The target is a DUF4440 domain-containing protein from Actinomycetes.

Target sequence: MTFLPETGYVPTDEDRASLDAWFAAYDAHSAKRDIQAMADLAVFPLNLVSDDSAGNGRSAQWDREQYVGTMTHVMGEGPQDITFDSTRTPVFLSPAMAVVFTDSTMTANGESTQLRYADILVKRDGKWAFQTMIQGGWGDNL

The starting design, a helical minibinder of 64 residues: MTHAEYMDQERKKFLKFLKALYRKVYADNGGDVEATKATMRSYRAYIFFHKIQAGIDALEELLR

The predicted pose of the binder on its target:
């Protein structure tokens, strides 16, 4: 089963390639833990959407300072043996907006687990950027 | 399923991963339990970020 490609914007090969290239750049920054470069690929205020342990939806907006602080805590101070292998499934809502599902395998010391999250990407001045990050389980701490 | 059942399922799944990881970290630390626990705790922030409460619950259970 696929999303309804006949009822909405159908991305071109160029659209898909631009998003693929953007994620390749983002993943390269992430692998190097270059948090400032990662932050350059987001718009601020950045939306966060999640749920809490009681099953309630939660949201917040981060400025750049909060994004950098949080990502530094997670990625810059954590174990250096964690890697990700990600597959992205975009759904374009327009030429300038896509919802992207990521299926990722997290590996630490040769042990792996799987996770799924989503992002909303938008174009600003012809350049893709994260506008919303959608990840379950953060709601108790947003 | 209920949200509570979902949380429990995620905790158990992540606990299985953490047990496997613990065994490798234990071997890497030459069987030093306190060094192993310290290494496992260093994953806490990352677990928190990706598997939030279910992951934290699993880690706390493992290191109890």

The site spans a target helix carrying M71 and V74, strands carrying F84, M106 and T113, and loops around S53, P79, N109 and W138. Every structure described here, and every gain, loss or tie, is computed rather than measured. Each variant is made from the running best, initially the starting design, and residues belong to the binder unless marked as the target's.

In the first helix, F17 rests on target M106 and E111 to T113, and A20 on target E111. What affinity change is expected for F17I+A20M?

Result: A predicted decrease. M20 keeps its contact, but I17 only grazes the strand, suggesting that isoleucine cannot cover it as the ring does.

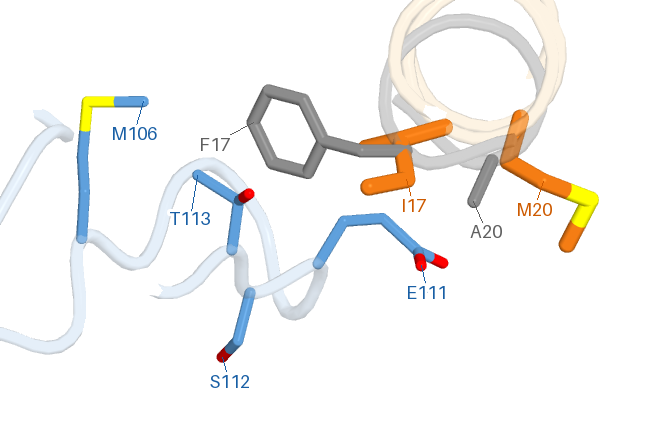
F17I+A20M beside target M106, E111, S112 and T113, with old side chains gray, new ones orange and target residues blue. Only one of the repeated predictions is pictured each time, with dashes for its possible hydrogen bonds; some don't hold up in repeat predictions, and the text doesn't count them.

K24 touches target N109 and forms a salt bridge with target E111, while F48 brushes target W138. Does K24Q+F48E gain or lose affinity?

Result: It is predicted to lose affinity. Q24 keeps its neighbors but not the salt bridge, and E48 makes little contact. Either charge change could be responsible.

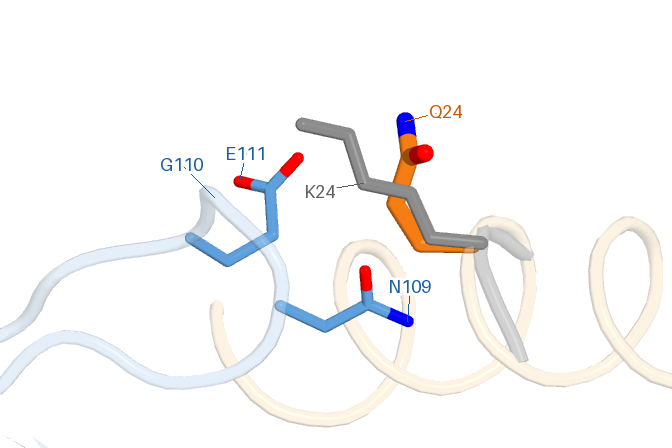
K24Q beside target N109, G110 and E111.

D28 hydrogen-bonds to target N109, and A45, in the second helix, skims target H73 and V74. Would D28N+A45N compromise the binder's hold?

Result: Unlikely; the modelled hold stays about the same. N28 preserves its bond and N45 adds bonds to target H73, perhaps merely replacing bonds to water. Neither substitution is kept.

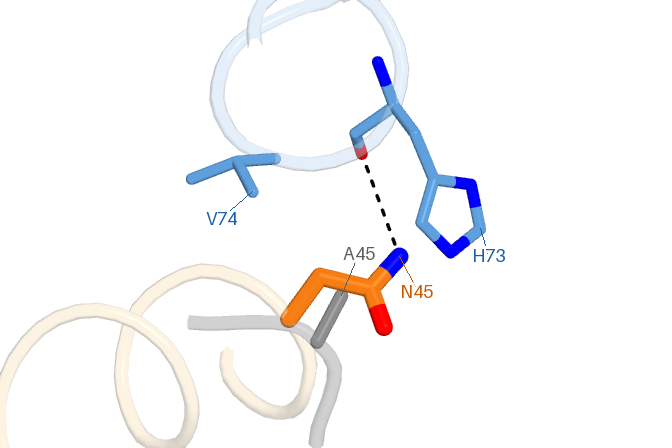
A45N beside target H73 and V74.

Like A45, K51 makes only glancing contact, in its case with target Q114 and L115. Would A45G+K51L leave binding unaffected?

Result: No, predicted binding rises, and this becomes the running best. L51 settles against target M106 and T113, a plausible home for a nonpolar side chain, though G45 may also contribute.

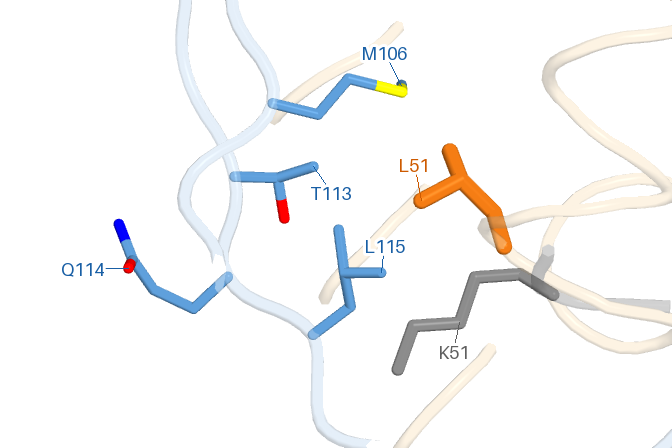
K51L beside target M106, T113, Q114 and L115.

F49 lies against target M71, V74 and W138, and H50 against target F84 and M106. How should affinity change with F49N+H50W?

Result: A large predicted decrease. Neither new residue holds a stable contact, and both positions lose their backbone hydrogen bonds. Tryptophan may be too bulky, but its effect is not isolated.

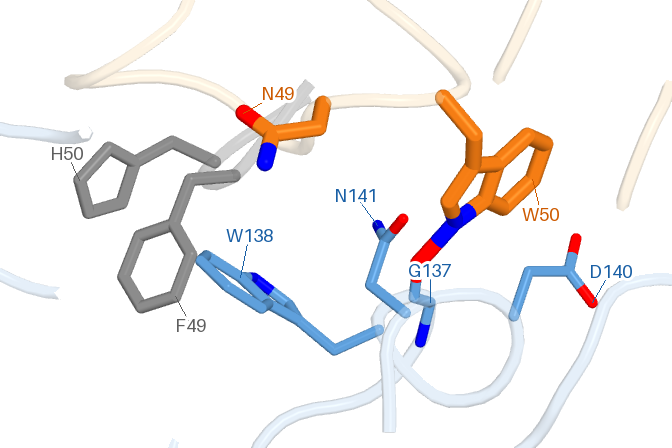
F49N+H50W near target G137, W138, D140 and N141, with the earlier binder overlaid on the variant's pose.

Beside F49, Y46 touches target M75, I82 and F84 and hydrogen-bonds to target R33. Does Y46I+F49L gain or lose affinity?

Result: It loses affinity in the model. L49 retains the old ring's neighbors, whereas I46 reaches only target I82, making position 46 the likelier cause.

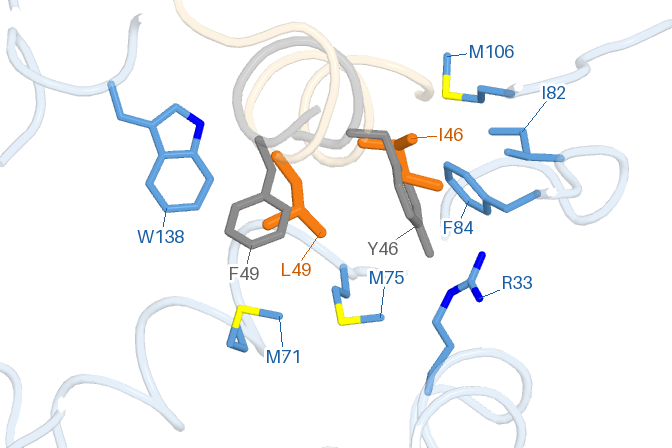
Y46I+F49L among target R33, M71, M75, I82, F84 and W138.

L51 leans on target M106 and T113. Would L51V loosen the hold?

Result: Yes, the predicted hold weakens. Valine is also nonpolar but scarcely reaches the target, so leucine's extra length appears to matter.

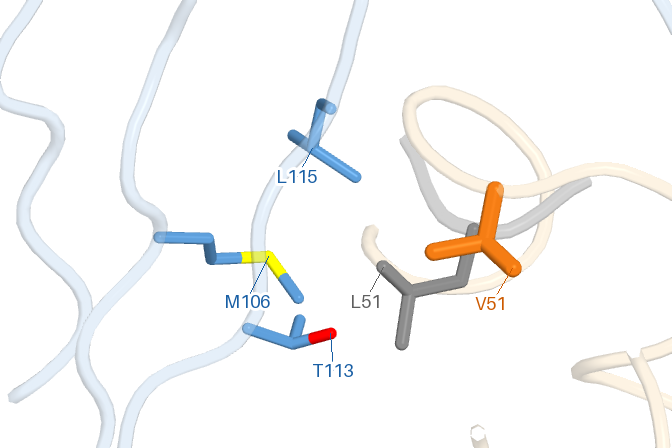
L51V beside target M106, T113 and L115.

L21 meets target A108, and G45 lies at the edge of target V74. Is binding indifferent to L21Y+G45I?

Result: No, computed binding drops sharply. Y21 hydrogen-bonds to target D81 and I45 meets target I82, but the binder shifts, losing bonds to the target backbone at N109 and Q114. The added bulk may force that move.

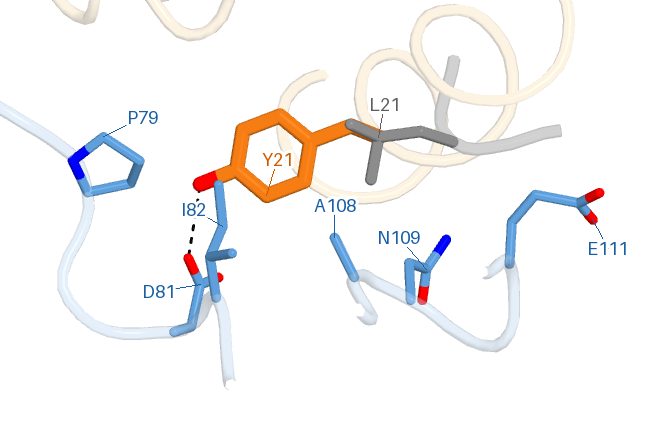
L21Y beside target P79, D81, I82 and A108.

F17 still covers target M106 and the strand around target T113. What is the expected effect of F17D on affinity?

Result: A large predicted decrease. The binder can no longer be placed reliably, probably because a short, charged side chain suits this ring's partly nonpolar seat poorly.

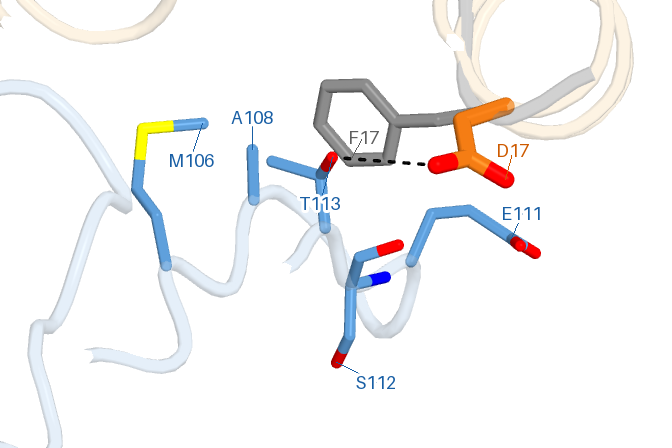
F17D with target M106, A108, E111, S112 and T113.

H3 lies along target S53 to G55 and bonds to the backbone of target D52, while S42 touches target P79. Does H3L+S42Y strengthen or weaken binding?

Result: Predicted binding weakens greatly, and the binder's placement becomes uncertain. A lost hydrogen bond or crowding by tyrosine could be to blame.

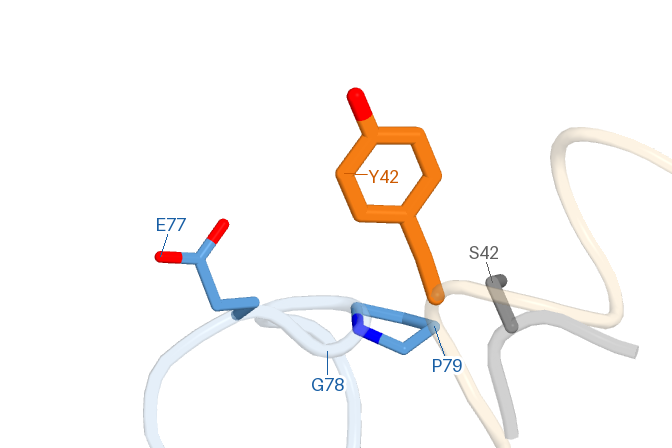
S42Y near target E77, G78 and P79, with the variant overlaid on the earlier pose.

H50 contacts target F84 and M106, and its backbone bonds to target Q135. Would H50Y compromise the hold?

Result: Unlikely; the hold is predicted to tighten, and this becomes the running best. Y50 keeps the backbone bond and sits against target F84 and L115, a nonpolar patch that its longer side chain may fill better.

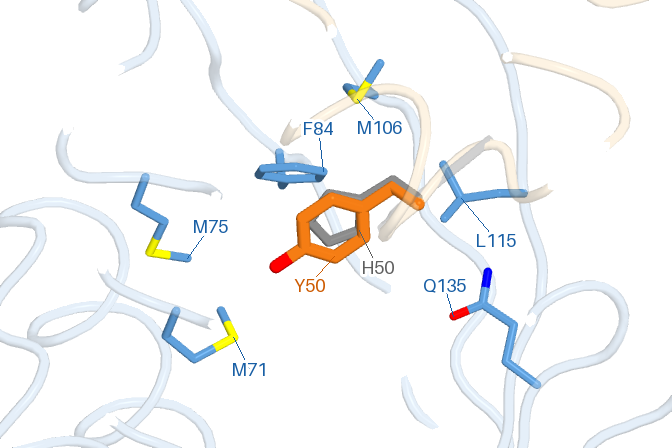
H50Y among target F84, M106, L115 and Q135.

G45 hardly reaches target V74, and I52, in the loop after the second helix, rests on target Q135 to G137. Would G45A+I52G leave binding unchanged?

Result: No, modelled binding rises, and both substitutions carry forward. The restored A45 meets target H73 and V74, while G52 makes less contact than isoleucine. Glycine may let the loop settle, or alanine may steady the helix.

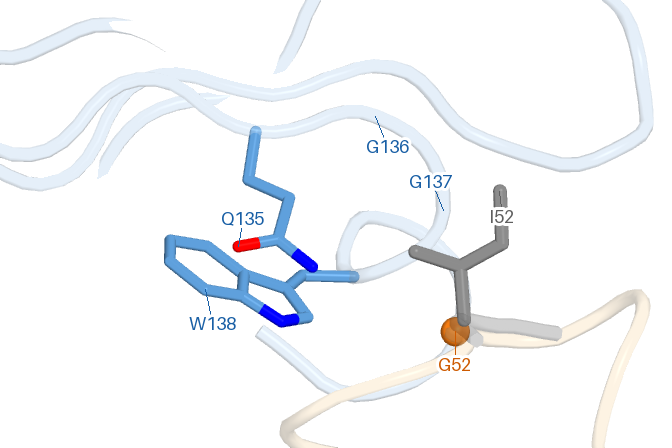
I52G beside target Q135, G136, G137 and W138.

R23 grazes target N109, while F49 contacts target M71, V74 and W138. What affinity change is expected for R23E+F49A?

Result: None to speak of is predicted, and the running best stands. A49 still touches target V74 and keeps a backbone bond to target W138, hinting that the ring adds little.

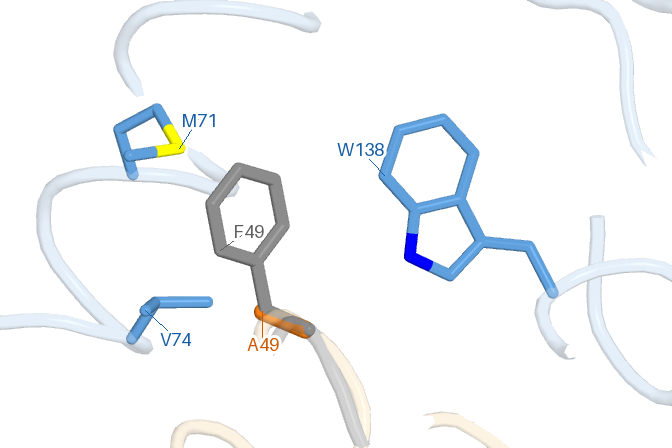
F49A beside target M71, V74 and W138.

F14 sits on target T113 and L115, and Y46 now spans target G78, P79, I82 and M106. Does F14Y+Y46G gain or lose affinity?

Result: It is expected to lose affinity. Y14 keeps the same partners, but G46 gives up all of the ring's. That loss, perhaps with glycine loosening the helix, is the probable cause.

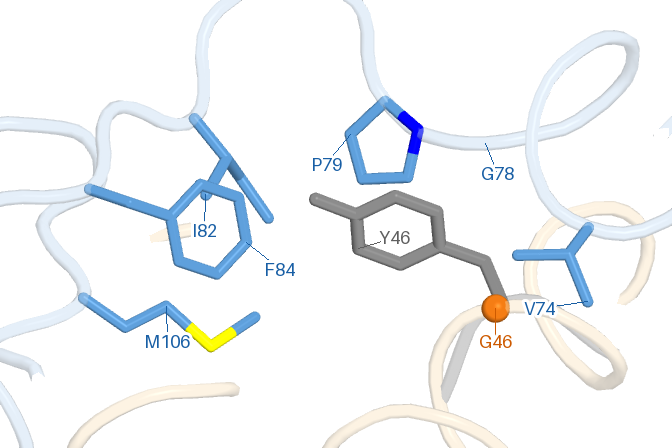
Y46G among target V74, G78, P79, I82 and M106.

Beyond Y46's patch, Q53 in the third helix touches target D140 and shares a backbone hydrogen bond with target G137. Would Y46Q+Q53D weaken the hold?

Result: Yes, severely, by prediction. Q46 trades the ring's contacts for target V74, and D53 gains hydrogen bonds but puts its negative charge near target D140. Lost packing and repulsion may outweigh the new bonds.

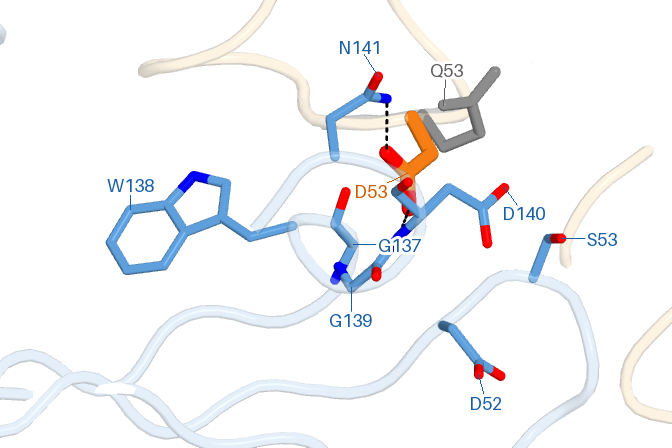
Q53D beside target G137, W138, G139, D140 and N141.

Besides its ring contacts, F49 bonds through its backbone to target Q135 and W138. Is it true that F49S leaves binding unaffected?

Result: Yes, predicted binding is essentially unaffected, and F49 stays. Serine keeps both bonds and touches target V74, so the backbone seems to matter more than the ring.

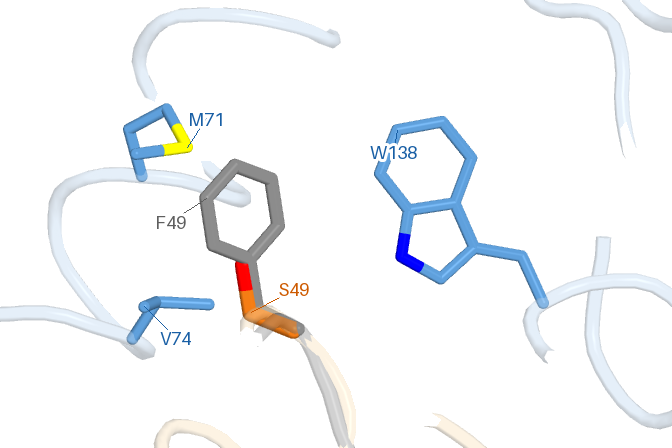
F49S beside target M71, V74 and W138.

Y50 now lies against target F84 and M106, its backbone bonded to target Q135. How should affinity respond to Y50R?

Result: With little predicted change, so Y50 remains. Arginine keeps these contacts, its long hydrocarbon stem presumably standing in for the ring.

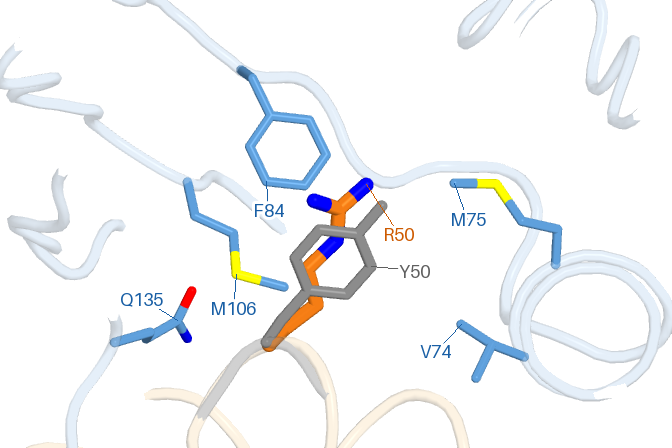
Y50R among target V74, M75, F84, M106 and Q135.

K13 bonds to the backbone of target Q114, and L21 touches target P79 and A108. Does K13E+L21F gain or lose affinity?

Result: Neither; computed affinity is roughly conserved, and the variant is set aside. E13 bonds to target T113 instead, and F21 adds target I82. The contacts do not explain why this brings no gain.

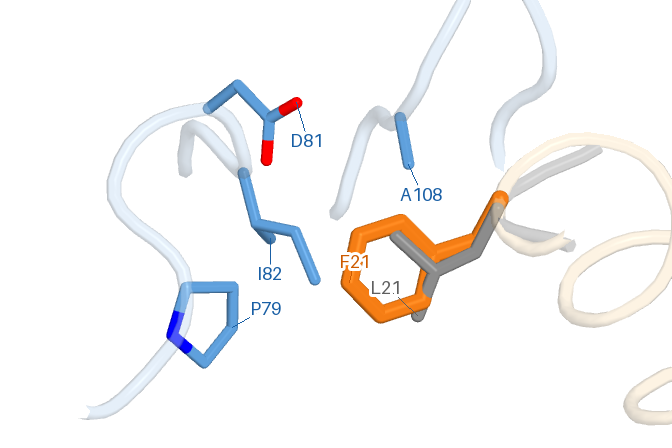
L21F beside target P79, D81, I82 and A108.

F48 rests on target W138 and N141. Would F48Q compromise the hold?

Result: Unlikely; the predicted hold is about the same, and F48 is retained. Q48 keeps only target N141, suggesting that the ring's contact is dispensable.

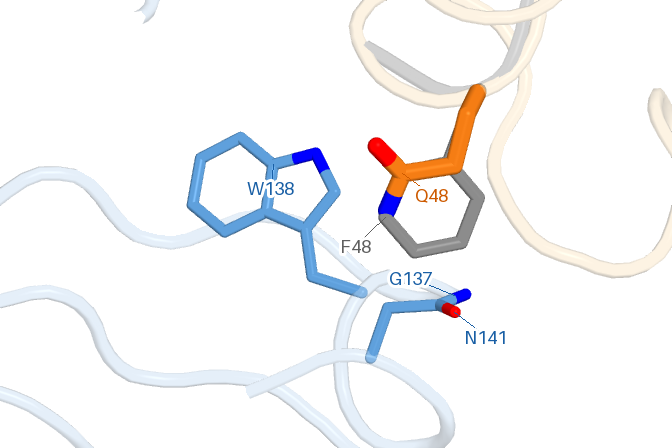
F48Q beside target G137, W138 and N141.

The best design overall is the starting design with H50Y+K51L+I52G, position 45 having returned to alanine. It has a confidently modelled interface and is predicted to bind far better than the start.

Final sequence: MTHAEYMDQERKKFLKFLKALYRKVYADNGGDVEATKATMRSYRAYIFFYLGQAGIDALEELLR

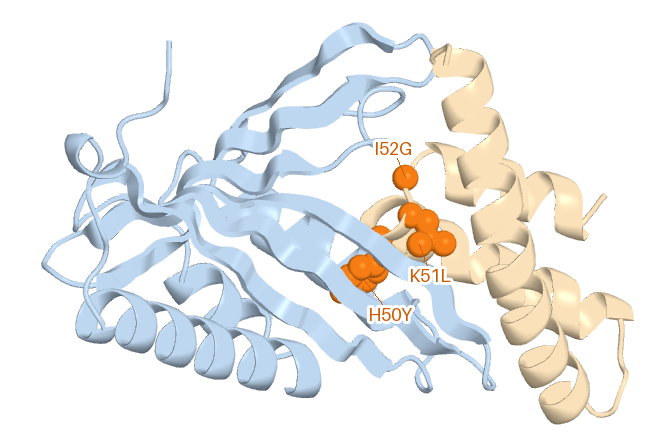
The final complex, with the target pale blue, the binder pale orange and the side chains changed from the start as orange spheres.

For this target, the predictions favor two aromatic anchors: F17 over target M106 and T113, and Y46 by target P79 and I82, although Y46 is only ever changed alongside another residue. Position 50 prefers tyrosine or arginine to histidine against target F84. Leucine beats valine at 51, even though it is not among the final model's main contacts. Alanine at 45 and glycine at 52 are favored as a pair, and a positive K24 seems to suit the nearby target acids D81 and E111.

Positions 48 and 49 accept smaller, polar side chains, with the backbone of 49 still bonded to the target. The predictions argue against shrinking the anchors or placing an acid at 17. More tentatively, since the evidence comes from paired substitutions, they disfavor bulky residues at 42 and 45, tryptophan at 50, and an acid at 53 beside target D140.